User: The target is an SGNH hydrolase-type esterase domain-containing protein from Bacteroidales.

Target sequence: MKRIFMGLLLSMFVTAAAAQEKKYTDHYYERVAQFEAEAPIGQNDIVFLGNSLTEGGRWSEFFAETQARLQKKGGAIRNRGIIGDTAEGIADRLDEITKGKPKKIFLLCGVNDISHDLTLDQIAARLENLVSRIRSESPKTKLYLQSILPFNESFKRYKNLNGKTWMVAELNVMLKQIADKYKVEFLNIYPLFLEEGTARLNPSITSDGLHLNAEGYEIWKSAIEKYVK

Starting nanobody, numbered sequentially along the chain: EVQLVESGGGLVQPGRSLTLSCAASGFTLNYPLMGWYRQAPGKQRELVAAIFGESTYYADSVKGRFTISRDNAKNSIYLQMNSLRPEDTALYYCALLEPSLDSSSLGLPKYWGQGTQVTVSS

A model of the two together, with the target as the first chain:
Amino acid sequence: MKRIFMGLLLSMFVTAAAAQEKKYTDHYYERVAQFEAEAPIGQNDIVFLGNSLTEGGRWSEFFAETQARLQKKGGAIRNRGIIGDTAEGIADRLDEITKGKPKKIFLLCGVNDISHDLTLDQIAARLENLVSRIRSESPKTKLYLQSILPFNESFKRYKNLNGKTWMVAELNVMLKQIADKYKVEFLNIYPLFLEEGTARLNPSITSDGLHLNAEGYEIWKSAIEKYVK
Amino acid sequence: EVQLVESGGGLVQPGRSLTLSCAASGFTLNYPLMGWYRQAPGKQRELVAAIFGESTYYADSVKGRFTISRDNAKNSIYLQMNSLRPEDTALYYCALLEPSLDSSSLGLPKYWGQGTQVTVSS
């Protein structure tokens, strides 16, 4: 009753006033609508959860044998990545995932939180909230917490990441501590993506200093494939 | 040296269909966010459709009529255009995009093709 009444008022004013107070991007809401239109997440699903790095992954193709096995049981590999998403944005859409009690969740997020000028403690608290909620709301789900991937400031593409390369390794130490606290498996894939001898994303596996090319996704695929079963 | 080659444009009657193709070469070594843009006479280029990972996106003006798809083996994307209207008349460009972190667009185009003309006229 209250939602329907509020929805009608906001619809009328948004059409007349334009573009006010969306909490997230248009793409965020379009992705959420796509998720709501799909078959609900269920207990035979493996969910990839995160931001643009997750959205860009062809997880069902990468893990085609697993996809085929899940489908025989009425399940699937489900992509729940959204370009630009933060830990808060994931939290706001988490119910659609945890109510399904999926078999596994592979979580990777944090770089967009860094780009939003949040402190280490703020980002860690948001990520801990996600881990805590998944463990509480879907306790039989096997959660894999993946380390945040590096980026490379020398590409000069993402101004909001300038001067923040140091934060990734620090957050990954904190993520390991969170994983230990909640008895969640931590997949420390971060070192596999580094330019040798640095804390920078390897320039040969990215075109913009943040997003991976095909070689970068092959590293990620190989690093986690034994867990995607 | 990324190259994008569009084909499949032409002159068609309203209500008919066309399929556009875009072959990429010289590597899309980055994970491709690819899309179709169009430019009508006297107008700015606009995003028509995009594909990223397993997800597809469409401008409101073409939703339900156009379908983007990808063939990874051929390193190509396609645009199936159904129920064509005179307003769809434009030069259609294939593009490789890098994802955007803001709300203004899905991504920023990095490489463009030469374009293929679609003309919808009775």

Expert: All structures and effects on binding here are computed, and none has been tested by experiment.

User: Suppose I say that S55Y in the binder would impair recognition of the target. Is that true?

Expert: True, predicted recognition is greatly impaired. Binder S55, in CDR2, hydrogen-bonds to target R31, whereas the tyrosine variant cannot be placed reliably on the target. The ring may be too bulky here. The starting design remains the baseline.

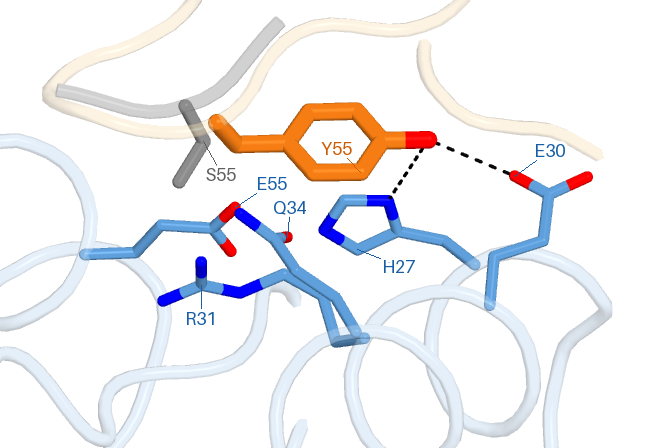
S55Y near target R31 and E55, with the old side chain gray, the new one orange and target residues blue. These views use one predicted model apiece and draw its polar contacts as dashes; a bond that most other predictions lack is treated as absent in the text.

User: After Y57N, does binding go down?

Expert: No, it is predicted to stay about level. In CDR2, binder Y57 rests against target H27 and R31 and hydrogen-bonds to target E55, while asparagine bonds to target E30 instead. Elsewhere, binder Y31 gains packing against target F62 and A214, and binder S55 bonds to target E55, perhaps offsetting the lost ring. The change is not kept.

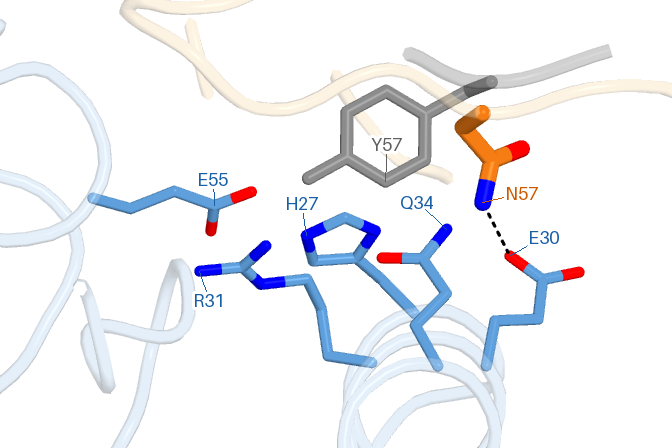
Y57N beside target H27, E30, R31 and E55.

User: Is binding diminished in the variant combining N30D and Y57F?

Expert: No, predicted binding is enhanced, and this becomes the baseline. Binder N30, in CDR1, only grazes target N213 and A214, while D30 hydrogen-bonds through its backbone to target R58. Binder F57 still meets target H27 but gives up R31 and E55. Binder Y31 and S55 gain the same contacts as with Y57N, so those alone hardly explain the improvement. Neither change can be credited separately.

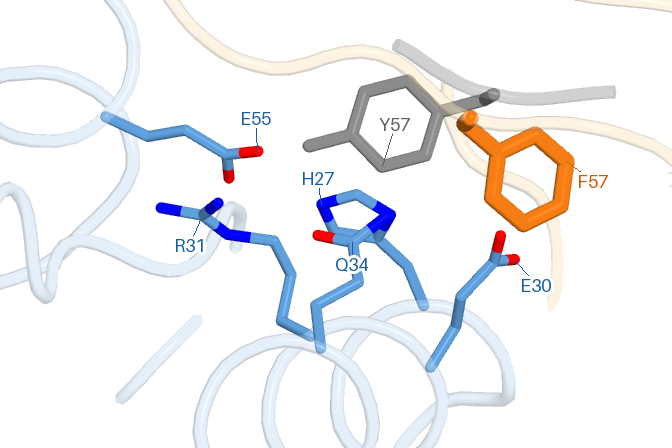
Y57F beside target H27, R31 and E55.

User: Assess whether D30S damages binding on this new baseline.

Expert: It does; modeled binding suffers, so D30 stays. Serine lies against target N213, and the backbone bond to target R58 disappears. In CDR3, binder P99 also loses its backbone hydrogen bond to target Y158, suggesting a shift that reaches beyond CDR1.

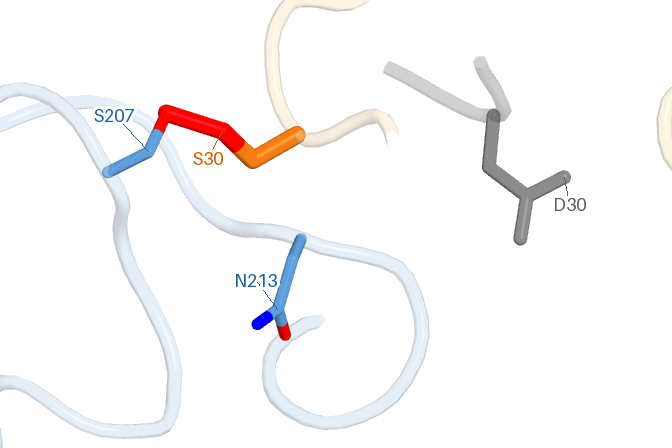
D30S near target S207 and N213, with the old binder laid onto the new pose.

User: E54W together with S55W would impair recognition. True?

Expert: True, predicted recognition is far poorer, and both changes are dropped. Binder E54 packs against target R58 and hydrogen-bonds to S60, while binder S55 bonds to target E55. With the tryptophans, no dependable bound arrangement emerges. Large rings plausibly crowd this polar patch, though the blame cannot be divided between them.

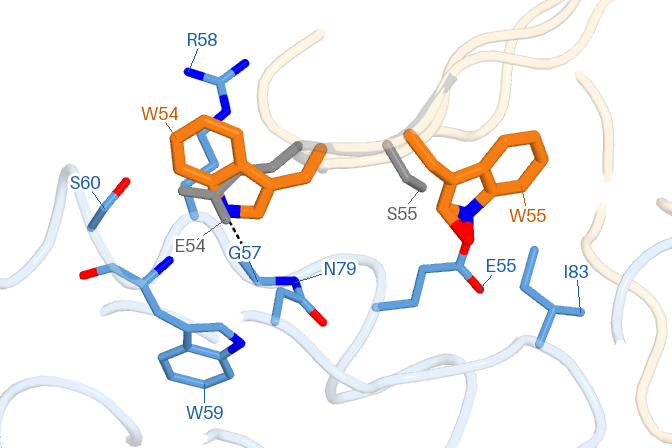
E54W and S55W near target E55, R58 and S60.

User: Does binding go down after Y31K?

Expert: Yes, it is predicted to fall sharply, so Y31 is retained. This binder tyrosine nestles among target R58, F62, N213, A214 and Y217. The lysine variant has no trustworthy placement from which to read contacts. A positive charge probably fits poorly on a partly hydrophobic surface beside an arginine.

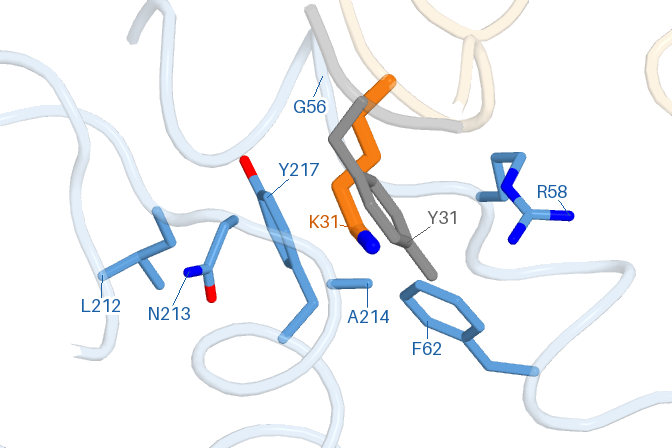
Y31K among target R58, F62, A214 and Y217.

User: Is binding diminished in the G53D variant?

Expert: Yes, severely diminished in the predictions, and the baseline stands. Binder G53, in CDR2, just brushes target E55, G56 and R58, and with aspartate the binder's position becomes uncertain. There may be no room for a side chain, particularly an acidic one near target E55, or the loop may need glycine's backbone freedom.

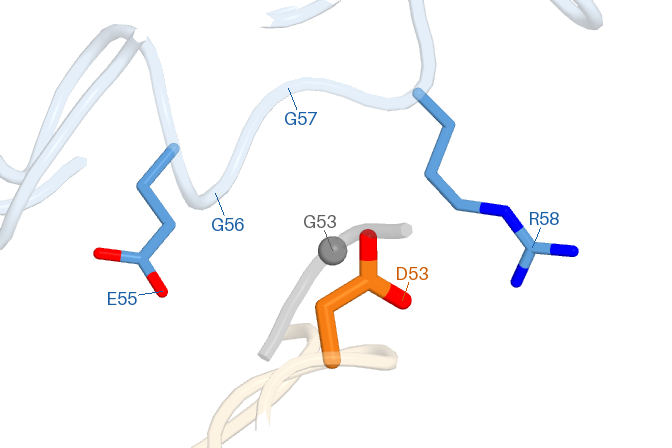
G53D next to target E55, G56 and R58.

User: Assess whether Y31M damages binding.

Expert: It doesn't; computed binding is roughly stable. Of the tyrosine's partners, methionine keeps only target Y217. Binder E98 also stops packing against target D208, and binder P99 loses its backbone bond to target Y158. A flexible hydrophobic chain may be an adequate substitute, but the contacts don't explain why these losses cost so little. The baseline keeps Y31.

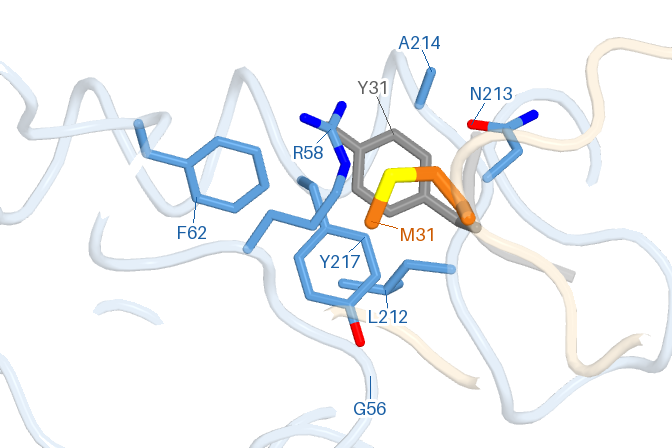
Y31M among target R58, F62 and Y217.

User: Is it true that P99E would impair recognition?

Expert: True, recognition is expected to be impaired, so proline stays. Binder P99 sits against target I83 and H211, with its backbone bonded to Y158. Glutamate preserves these contacts and adds hydrogen bonds to target S52, H211 and the G84 backbone, while binder E98 loses touch with the similarly charged target D208. Burying a charge and giving up proline's rigidity may cost more than the new bonds repay.

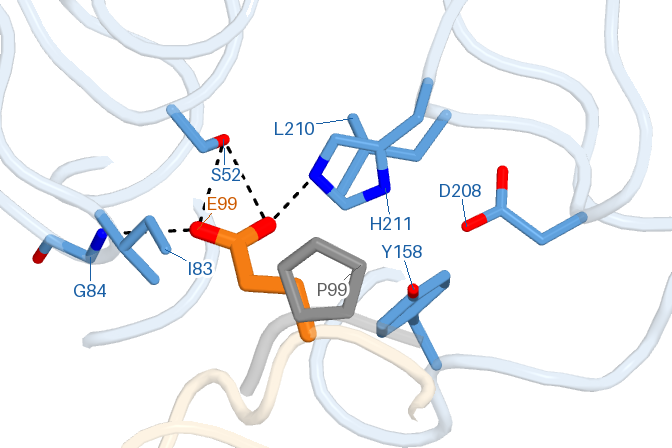
P99E near target S52, I83, G84, Y158 and H211.

User: With Y58N, does binding drop?

Expert: No, it holds about level in the predictions. Neither residue at binder position 58, in CDR2, makes a lasting contact with the target, which probably explains the tolerance, although binder E98 loses its packing against target D208. The change is not carried forward.

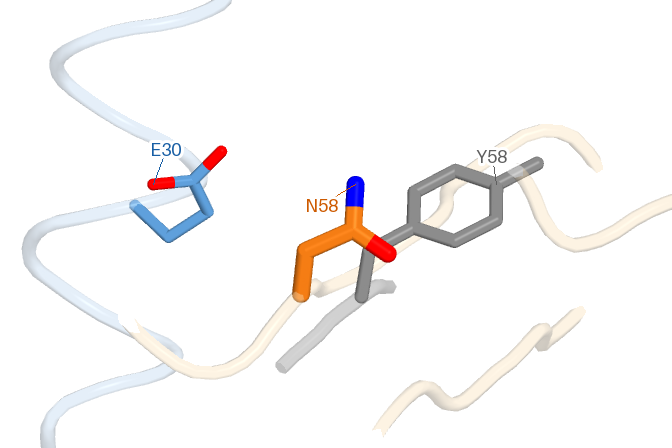
Y58N with target E30.

User: Is binding diminished by P32Y?

Expert: No, modeled binding is enhanced, and P32Y joins the baseline. Binder P32, in CDR1, has no consistent partner, whereas tyrosine reaches target S207. The ring may add useful packing, and removing proline may also let the loop settle differently.

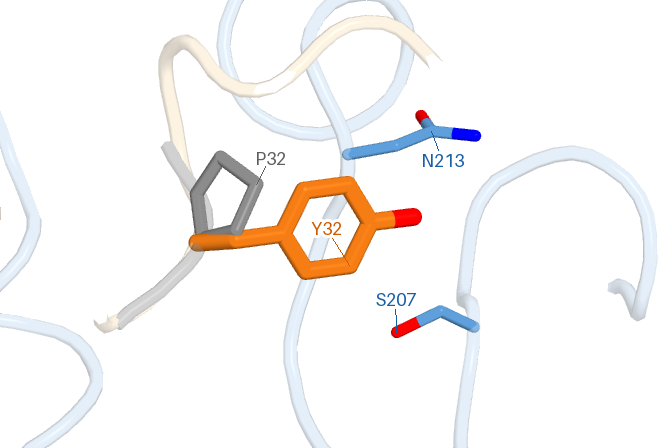
P32Y near target S207 and N213.

User: Assess whether Y31L damages binding with Y32 in place.

Expert: It does; predicted binding suffers, and Y31 stays. Leucine holds on to target A214 and Y217 but loses R58, F62 and N213, and binder P99 loses its backbone bond to target Y158. Methionine is tolerated despite similar losses, so contacts alone don't explain this. Leucine's branched shape or the changed neighbor could matter.

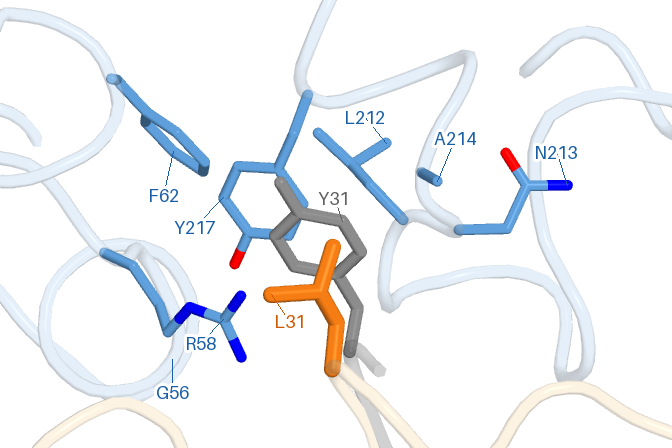
Y31L among target F62, N213, A214 and Y217.

User: After E54D, does binding go down?

Expert: No, it is expected to stay about level. The shorter aspartate still leans on target R58 but loses the hydrogen bonds to target S60. It also no longer sits close to the negative charge of target E61, so reduced repulsion may balance the lost bonds. The baseline keeps E54.

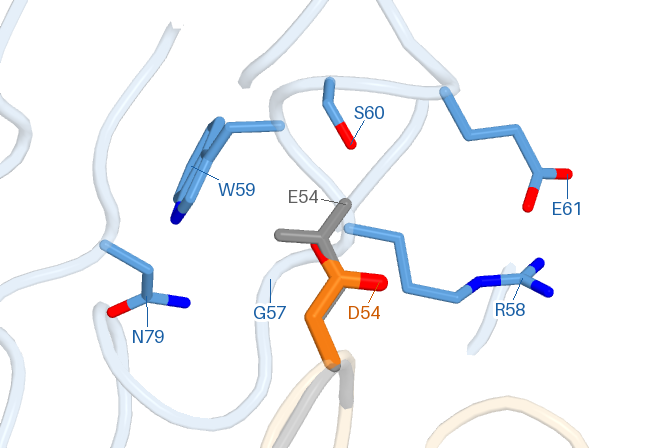
E54D beside target R58, S60 and E61.

User: Is binding diminished when D30S is made on the baseline that carries Y32?

Expert: No, predicted binding is greatly enhanced, and this becomes the baseline. Binder S30 keeps the backbone bond to target R58 and adds further hydrogen bonding and packing with it. Binder N72 gains a hydrogen bond to target E61, as does binder K110 to the backbone of target S207. The earlier, unfavorable D30S variant differs only in having P32, so Y32 may position CDR1 where serine can engage the arginine.

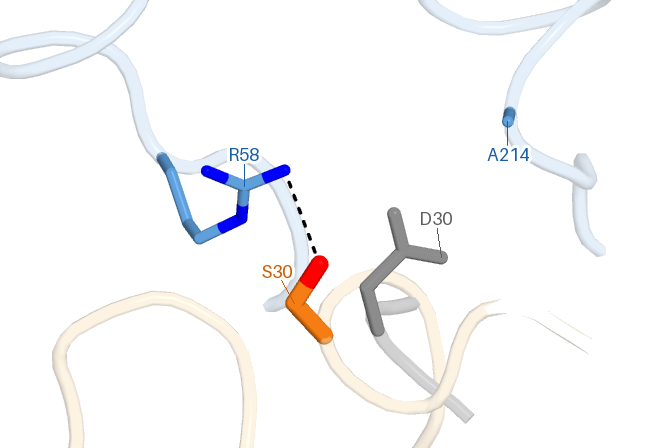
D30S near target R58 and A214.

User: Which design ranks highest overall?

Expert: The one carrying N30S, P32Y and Y57F relative to the start. It is predicted to bind far better than the starting design, and its interface is modeled with confidence.

Its sequence: EVQLVESGGGLVQPGRSLTLSCAASGFTLSYYLMGWYRQAPGKQRELVAAIFGESTFYADSVKGRFTISRDNAKNSIYLQMNSLRPEDTALYYCALLEPSLDSSSLGLPKYWGQGTQVTVSS

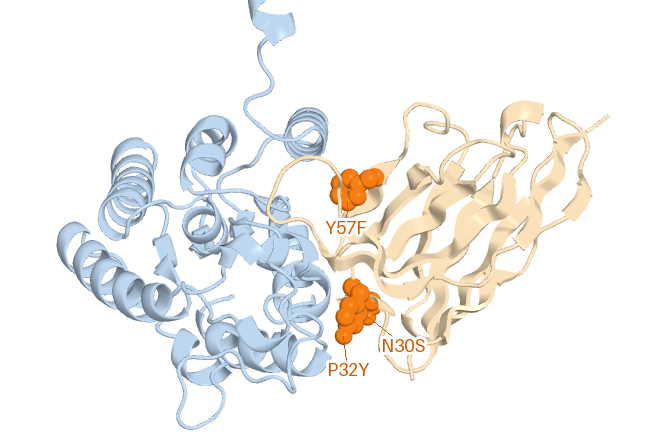
The whole final complex, with the target pale blue, the binder pale orange and the side chains that differ from the start as orange spheres.

User: What does this target want from a binder?

Expert: In CDR1, the predictions favor a small, polar S30 against target R58, provided it comes with Y32, which meets target N213 in the final complex. Between them, the aromatic Y31 covers target F62, A214 and Y217, with methionine tolerated in the P32 background.

In CDR2, they favor glycine at 53, either acidic residue at 54, and a small serine at 55 bonding to target E55. Binder positions 57 and 58 appear more forgiving. In CDR3, proline is preferred to glutamate at 99, against target I83 and H211.

Other modeled contacts are never varied here: binder F52 and L106 lie against target I83, binder L101 meets target Y158, L161 and L210, and binder E98 and K63 form salt bridges with target R157 and E30, respectively.

In the binder, the predictions argue against lysine or leucine at 31, aspartate at 53, tyrosine at 55, paired tryptophans at 54 and 55, and glutamate at 99, despite its extra hydrogen bonds. They also favor choosing positions 30 and 32 together, since serine at 30 is a setback with P32 and a large gain with Y32.